# Substitutions in a minibinder against a Pseudomonas HEAT repeat protein

The binder covered a largely nonpolar surface formed by neighboring target helices, bordered by acidic side chains and an N-terminal loop. This surface belonged to a HEAT repeat domain-containing protein from the Pseudomonas aeruginosa group, and the sequence used may represent one domain of it.

Target sequence: MRSVEKLTQYEPTPDVLSSVRSALSDTDELVRLVSAEALGDWKDLSSESLLDNLLKDPDWLVRGEAAISLEKIGSQKNNRNY

Starting minibinder, 77 residues: PSEVDRLFELLSALIERLEASLRSGRRSGRELRRELAQGVIVSIVLAPRVAGDPEKRRRVAEMRERLRSLGRRIRRQ

Computed backbone of the complex, before any changes:
């Protein structure tokens, strides 16, 4: 079993989700960027309002990723709710 | 090995592979950003698990700085 492939399939426990949600307000823009991407990929509905706040982030890449992640989360909601 | 030790080994391998990929120029920016993201997530998961160990906290901080440097290089491409 390849160790790197196992980590790419790392499933978010409640503890991991909490840590990544908190990382959305990190002082490092790379941390904010990656956290936004992960929450979108995991389609974490609970982070939607936090991601919405990132649409006004000072870093333009963070703003773009927040929008992409919100679209991913909205796509999941649309498939279920509509 | 402990879960913390395993996570440190994985993070080291991810960073080393990213550094090698940037030297060779063989990987796409999208692939590099995806691997960088995995490294950053591992560091975020590690942080609370080593909060009580100053040496391991320093090690995580050092590895996070390497990731930040790699991120700047990847974004320039």
């Amino acid at each position: 079993m390849r160790s790197v492939e196992k980590l790419t399939q790392y499933e978010p426990t409640p503890d991991v989700l909490s840590s990544v949600r908190s990382a959305l307000s990190d002082t490092d823009e790379l941390v904010r960027l990656v956290s936004a991407e992960a929450l979108g990929d995991w389609k974490d509905l609970s982070s939607e309002s936090l991601l919405d706040n990132l649409l006004k982030d000072p870093d333009w890449l963070v703003r773009g990723e927040a929008a992409i992640s919100l679209e991913k989360i909205g796509s999941q909601k649309n498939n279920r709710n509509y | 090995p402990s879960e913390v030790d395993r996570l440190f080994e994985l993070l080291s391998a991810l960073i080393e592979r990213l550094e090698a990929s940037l030297r060779s120029g063989r990987r796409s920016g999208r692939e590099l950003r995806r691997e960088l993201a995995q490294g950053v997530i591992v560091s975020i998961v590690l942080a609370p698990r080593v909060a009580g160990d100053p040496e391991k906290r320093r090690r995580v901080a050092e590895m996070r700085e390497r990731l930040r440097s790699l991120g700047r290089r990847i974004r320039r491409q």

All structures and binding effects described here came from computation, and none was measured.

In the starting model, binder helix 2 lay across target Val16, Ser19, Val20, Ala23, Leu30, Val31 and Val34. Helix 3 reached the acidic edge around target Asp28, and helix 1 touched target Val4. Each design was built from and compared with the best one so far, called the template.

## 1. L14I

Leu14, in binder helix 1, only grazed target Val4. Its replacement by isoleucine was predicted to leave binding essentially unchanged, and the starting design remained the template. Ile14 made no persistent target contact, the binder shifted, and its Leu36 moved off target Leu30. Neither lost contact appeared to be essential.

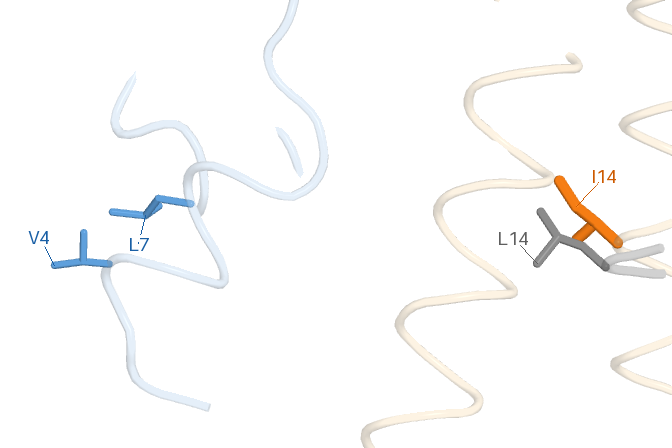
L14I with target Val4 and Leu7, showing the old side chain in gray, the new one in orange and target residues in blue. Each close-up shows one of several predicted models, with close polar atoms joined by dashes; the text follows the consensus of the predictions, so the two can differ.

## 2. R64E/R68G

In binder helix 3, Arg64 rested against target Val31 and Arg68 against target Asp28. Changing them to glutamate and glycine was computed to be unfavorable, and the pair was dropped. No reliable bound arrangement emerged. Glutamate may have been repelled by target Asp26 and Asp28, and glycine may have loosened the helix, but the two effects could not be separated.

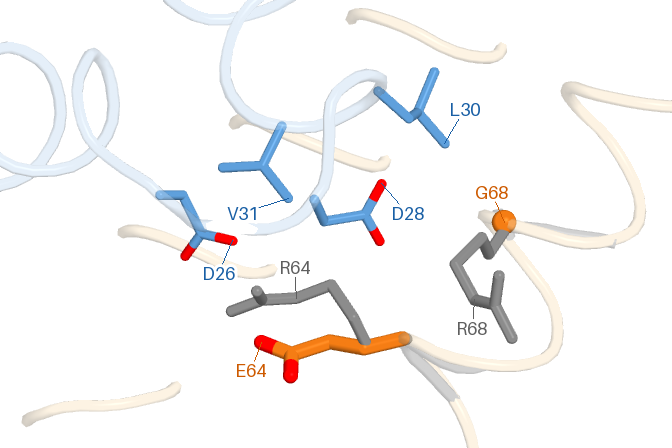
R64E/R68G overlaid on the template's pose, with target Asp26, Asp28, Leu30 and Val31.

## 3. L36D

Aspartate replaced Leu36 of binder helix 2, which lay against target Leu30. The substitution was predicted to impair binding and was not kept. The binder could not be placed with confidence. Since design 1 had lost the same contact without penalty, the likelier cause was a charge introduced into nonpolar surroundings, or a less stable helix.

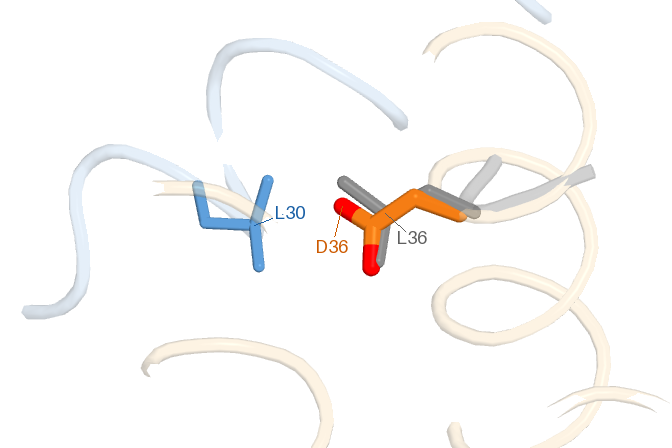
L36D superimposed on the template's pose, with target Leu30.

## 4. R34N/R68K

Arg34 in binder helix 2, which had no stable target partner, became asparagine, while binder Arg68, in contact with target Asp28, became lysine. Together the substitutions were predicted to improve binding, and this design became the template.

Lys68 still leaned on target Asp28, and Asn34 made no lasting contact. The binder shifted, and its Arg75 no longer rested on target Leu61. These contacts did not explain the gain, which could not be assigned to either substitution alone.

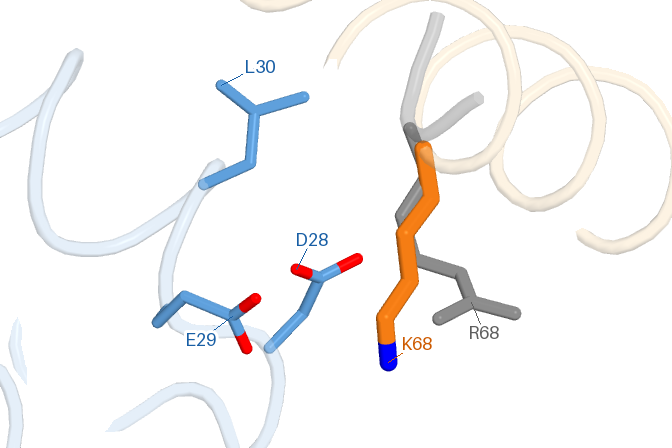
R68K with target Asp28, Glu29 and Leu30.

## 5. L10I/R64Q/K68E

In the new template, Leu10 of binder helix 1 had no consistent target contact. Binder Arg64 formed a salt bridge with target Asp26 and touched Val31, while binder Lys68 met target Asp28. Substituting isoleucine, glutamine and glutamate, respectively, was computed to be strongly unfavorable, and the template was retained.

The bound position was uncertain. Removing a salt bridge and placing a carboxylate beside an acidic loop plausibly spoiled the charge match, although a contribution from L10I could not be excluded.

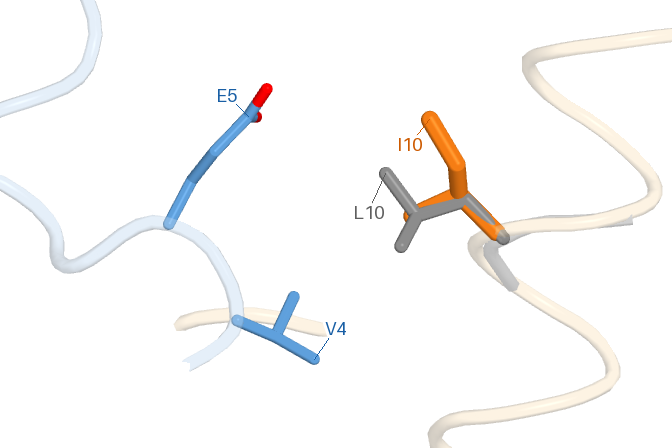
L10I overlaid on the template's pose, with target Val4 and Glu5.

## 6. Q38L/P48I/R64K

Leucine and isoleucine replaced two residues of binder helix 2: Gln38, which lay against target Lys6, and Pro48, which brushed target Ser19. Lysine replaced binder Arg64, the partner of target Asp26 and Val31. This combination was predicted to impair binding severely and was discarded.

No dependable model of the complex resulted. Lysine preserved the positive charge, so net charge was not the explanation. Altered salt-bridge geometry, lost polarity at position 38 or a reshaped helix without its proline could each have contributed.

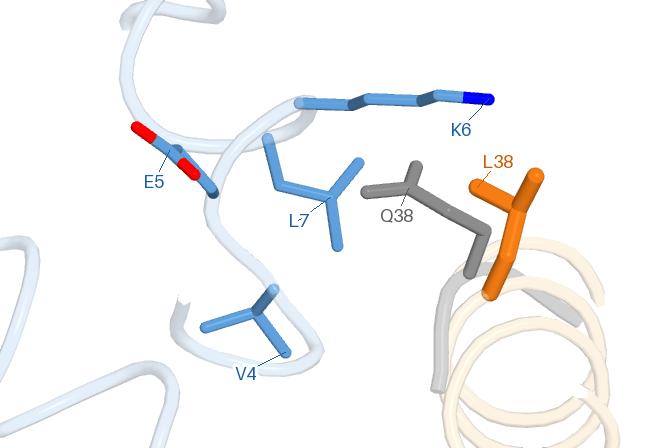
Q38L with target Val4, Glu5, Lys6 and Leu7.

## 7. V40P

Val40, in the middle of binder helix 2, nestled among target Leu30, Val31 and Val34. Proline here was computed to be highly unfavorable, so valine stayed. The design had no well-defined binding mode. Proline lacks the backbone amide hydrogen needed for helical hydrogen bonding, and it probably distorted the helix where it crossed the nonpolar patch.

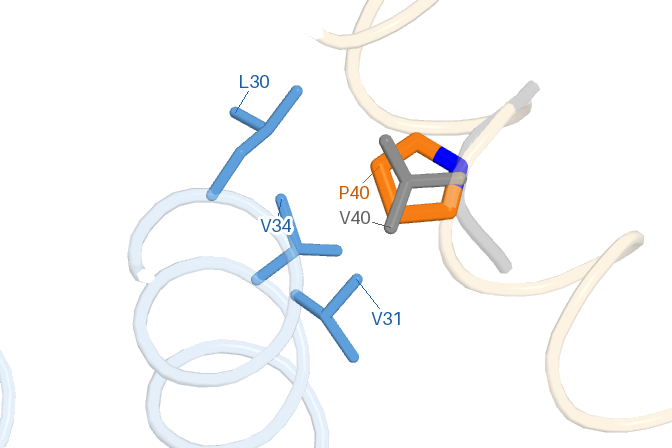
V40P placed on the template's pose, with target Leu30, Val31 and Val34.

## 8. I44T

Ile44 of binder helix 2 reached between two target helices, touching Ser19, Val20, Ala23 and Val31. Exchanging it for threonine was predicted to impair binding greatly, and the template stood. No trustworthy placement was found. Threonine is also branched at the beta carbon but is smaller and polar, so it likely underfilled this site and brought a hydroxyl into mostly nonpolar surroundings.

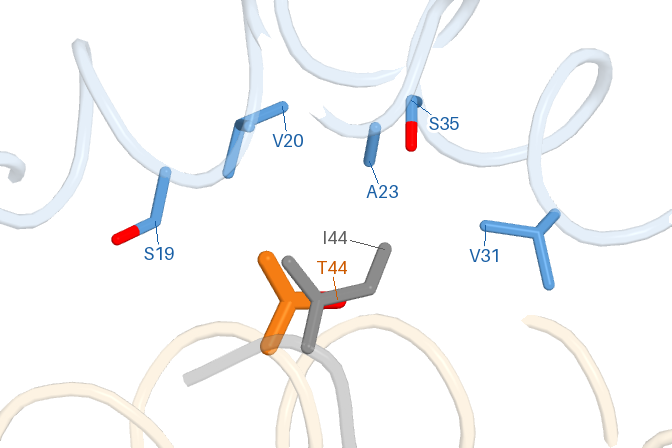
I44T with target Ser19, Val20, Ala23, Val31 and Ser35.

## 9. K68S

Lys68 in binder helix 3, which rested on target Asp28, was shortened to serine. The change was computed to be favorable and was carried forward. Ser68 formed a hydrogen bond to target Asp28. A short hydroxyl side chain may have engaged the carboxylate with less loss of flexibility than lysine, suggesting that this position did not need a positive charge.

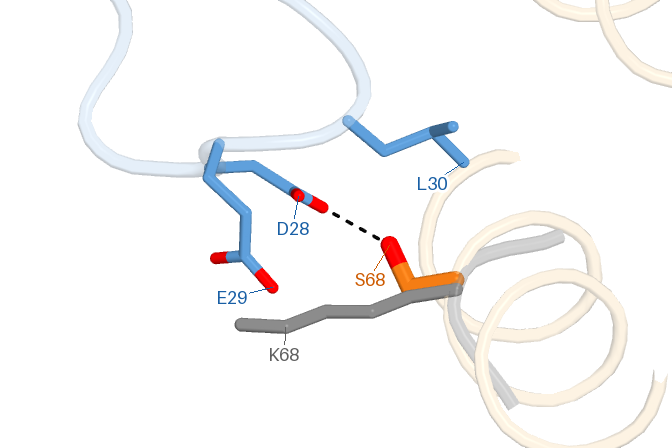
K68S with target Asp28, Glu29 and Leu30.

## 10. A37F/V45F/R64Y

Aromatic residues replaced binder Ala37 and Val45 in helix 2, which contacted target Val34 and Val16, respectively, and binder Arg64, which paired with target Asp26 and touched Val31. The set was predicted to impair binding sharply and was not adopted.

The complex could not be modelled with confidence. Large rings may have crowded the closely fitting helix face, and tyrosine could not preserve the salt bridge, but no single cause was isolated.

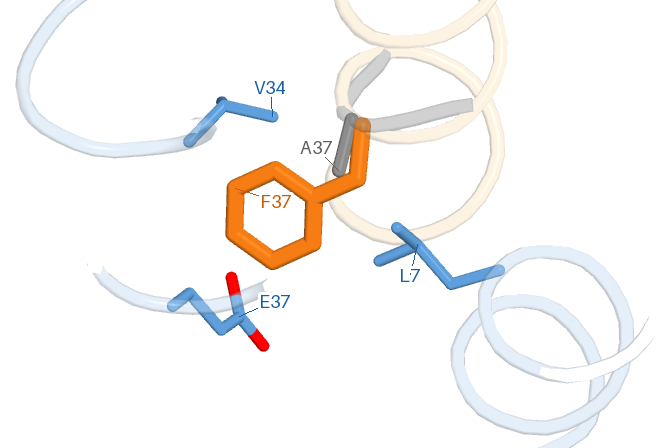
A37F superimposed on the template's pose, with target Leu7, Val34 and Glu37.

## 11. N34E

Asn34 in binder helix 2, still without a regular target partner, was changed to glutamate. The computed effect on binding was about neutral, and the template kept asparagine. Glu34 likewise formed no persistent contact, consistent with a position that contributed little to the interface in this template.

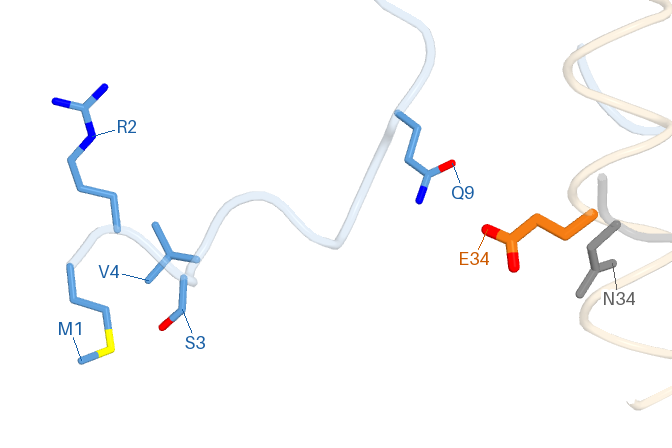
N34E with target Met1, Arg2, Ser3, Val4 and Gln9.

## 12. A37I

Binder Ala37, whose methyl group met target Val34, was enlarged to isoleucine. This was computed to be unfavorable, and alanine was retained. Ile37 touched the same target valine and gained no other partner. The added branched bulk probably fitted poorly where helix 2 approached the target closely, offsetting any benefit from greater hydrophobicity.

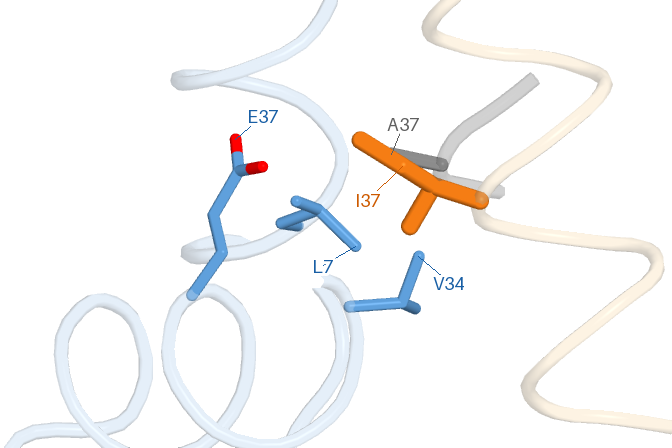
A37I with target Leu7, Val34 and Glu37.

## 13. V40I/L67F

Isoleucine replaced binder Val40, seated against target Leu30, Val31 and Val34, and phenylalanine replaced Leu67 of binder helix 3, which skimmed target Leu30. The pair was predicted to impair binding substantially and was set aside.

Ile40 kept the same target neighbors, whereas Phe67 had no stable target contact, so the contacts alone did not account for so large an effect. Overpacking at the interface or between the binder's own helices was possible, with either substitution responsible.

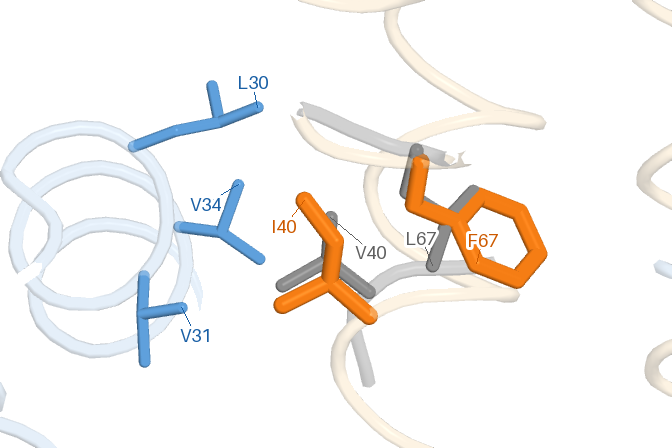
V40I/L67F with target Leu30, Val31 and Val34.

## 14. Q38S

Gln38 of binder helix 2 lay against Lys6 in the target's N-terminal loop. Serine in its place was predicted to improve binding, giving a new template. Ser38 hydrogen-bonded to the backbone of target Leu7, and binder Asn34 now rested on target Lys6. The shorter side chain may have let this segment settle closer while offering its backbone a polar partner.

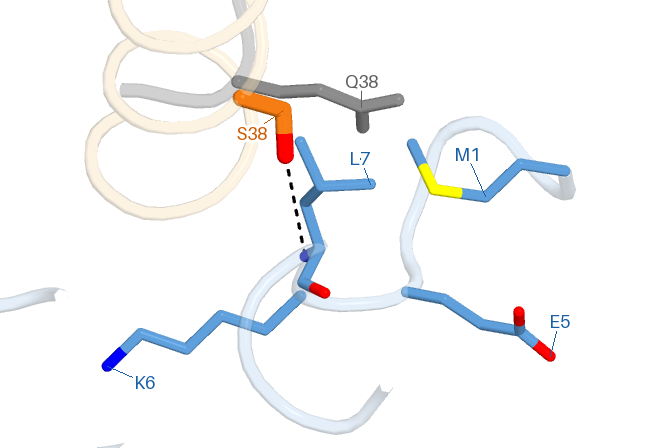
Q38S with target Met1, Glu5, Lys6 and Leu7.

## 15. N34E

Glutamate again replaced binder Asn34, which now contacted target Lys6. In this background the substitution was computed to be unfavorable, and it was not kept.

Glu34 touched target Ser3 instead, the binder shifted, and the hydrogen bond from binder Ser38 to target Leu7 disappeared. The contrast with design 11 suggested that position 34 had become sensitive once it helped to hold the target's N-terminal segment.

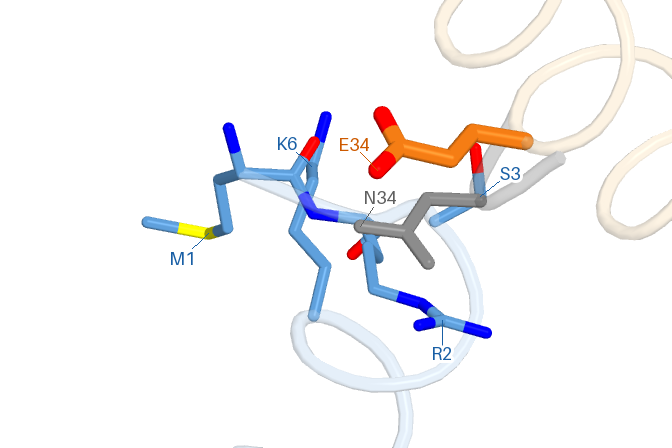
N34E with target Met1, Arg2, Ser3 and Lys6.

## 16. R6Q/A37S/G71Y

Binder Arg6 in helix 1 and Gly71 in helix 3, neither in sustained contact with the target, became glutamine and tyrosine. Binder Ala37, against target Val34, became serine. The combination was predicted to improve binding, and all three substitutions were kept.

Ser37 still touched target Val34 and added a hydrogen bond to target Glu37, Tyr71 lay against target Leu30 and Leu33, and Gln6 had no steady partner. Binder Arg33 and Arg49 gained salt bridges to target Glu37 and Asp15, respectively, while binder Leu36 left target Leu30. Wider nonpolar coverage and new polar pairings probably both helped, although no substitution was tested alone.

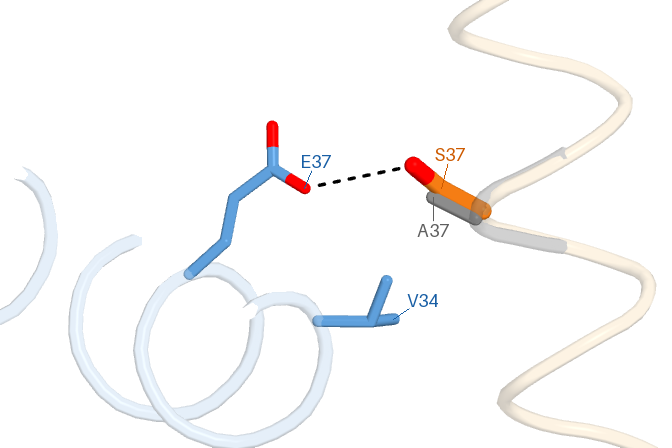
A37S with target Val34 and Glu37.

## The resulting design and the target's preferences

Design 16 was the best overall. It carried R6Q/R34N/A37S/Q38S/R68S/G71Y relative to the start, and these changes were predicted to improve binding greatly, with a confidently modelled interface.

Final sequence: PSEVDQLFELLSALIERLEASLRSGRRSGRELRNELSSGVIVSIVLAPRVAGDPEKRRRVAEMRERLSSLYRRIRRQ

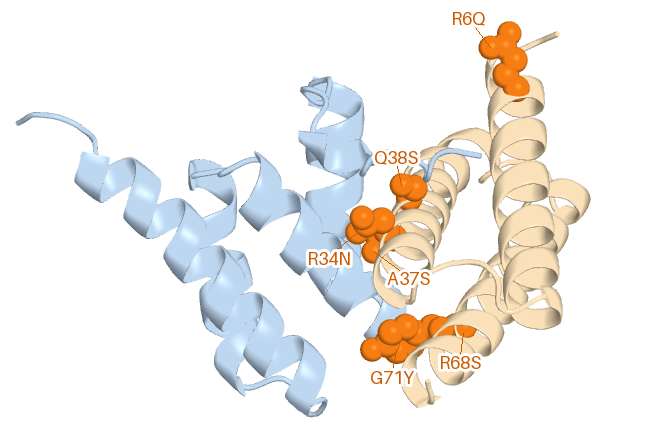
The whole final complex, with the target in pale blue, the binder in pale orange and side chains differing from the start as orange spheres.

The predictions favored a closely fitted aliphatic face on binder helix 2. Val40 covered target Leu30, Val31 and Val34; Ile41 met target Leu7 and Val34; Ile44 sat among target Ser19, Val20, Ala23 and Val31; and Val45 touched target Val16.

Around this core, they favored small polar side chains. Serine was individually favorable at binder positions 68 and 38, although the Ser38 hydrogen bond was not among the final model's contacts. Binder Ser37 and the aromatic Tyr71 were supported only as part of a combination, and asparagine was preferred to glutamate at binder position 34 once Ser38 was present. Binder Arg33, Arg49 and Arg64 matched the target's acidic border at Glu37, Asp15 and Asp26. Every design that replaced Arg64 was computed to be unfavorable, though each carried other substitutions.

In the binder, the predictions argued against proline at position 40, a smaller polar residue at 44, a negative charge at 36 and bulk at 37. Less directly, they also discouraged enlarging Val40 or Val45, where compact nonpolar side chains already fitted the modelled surface.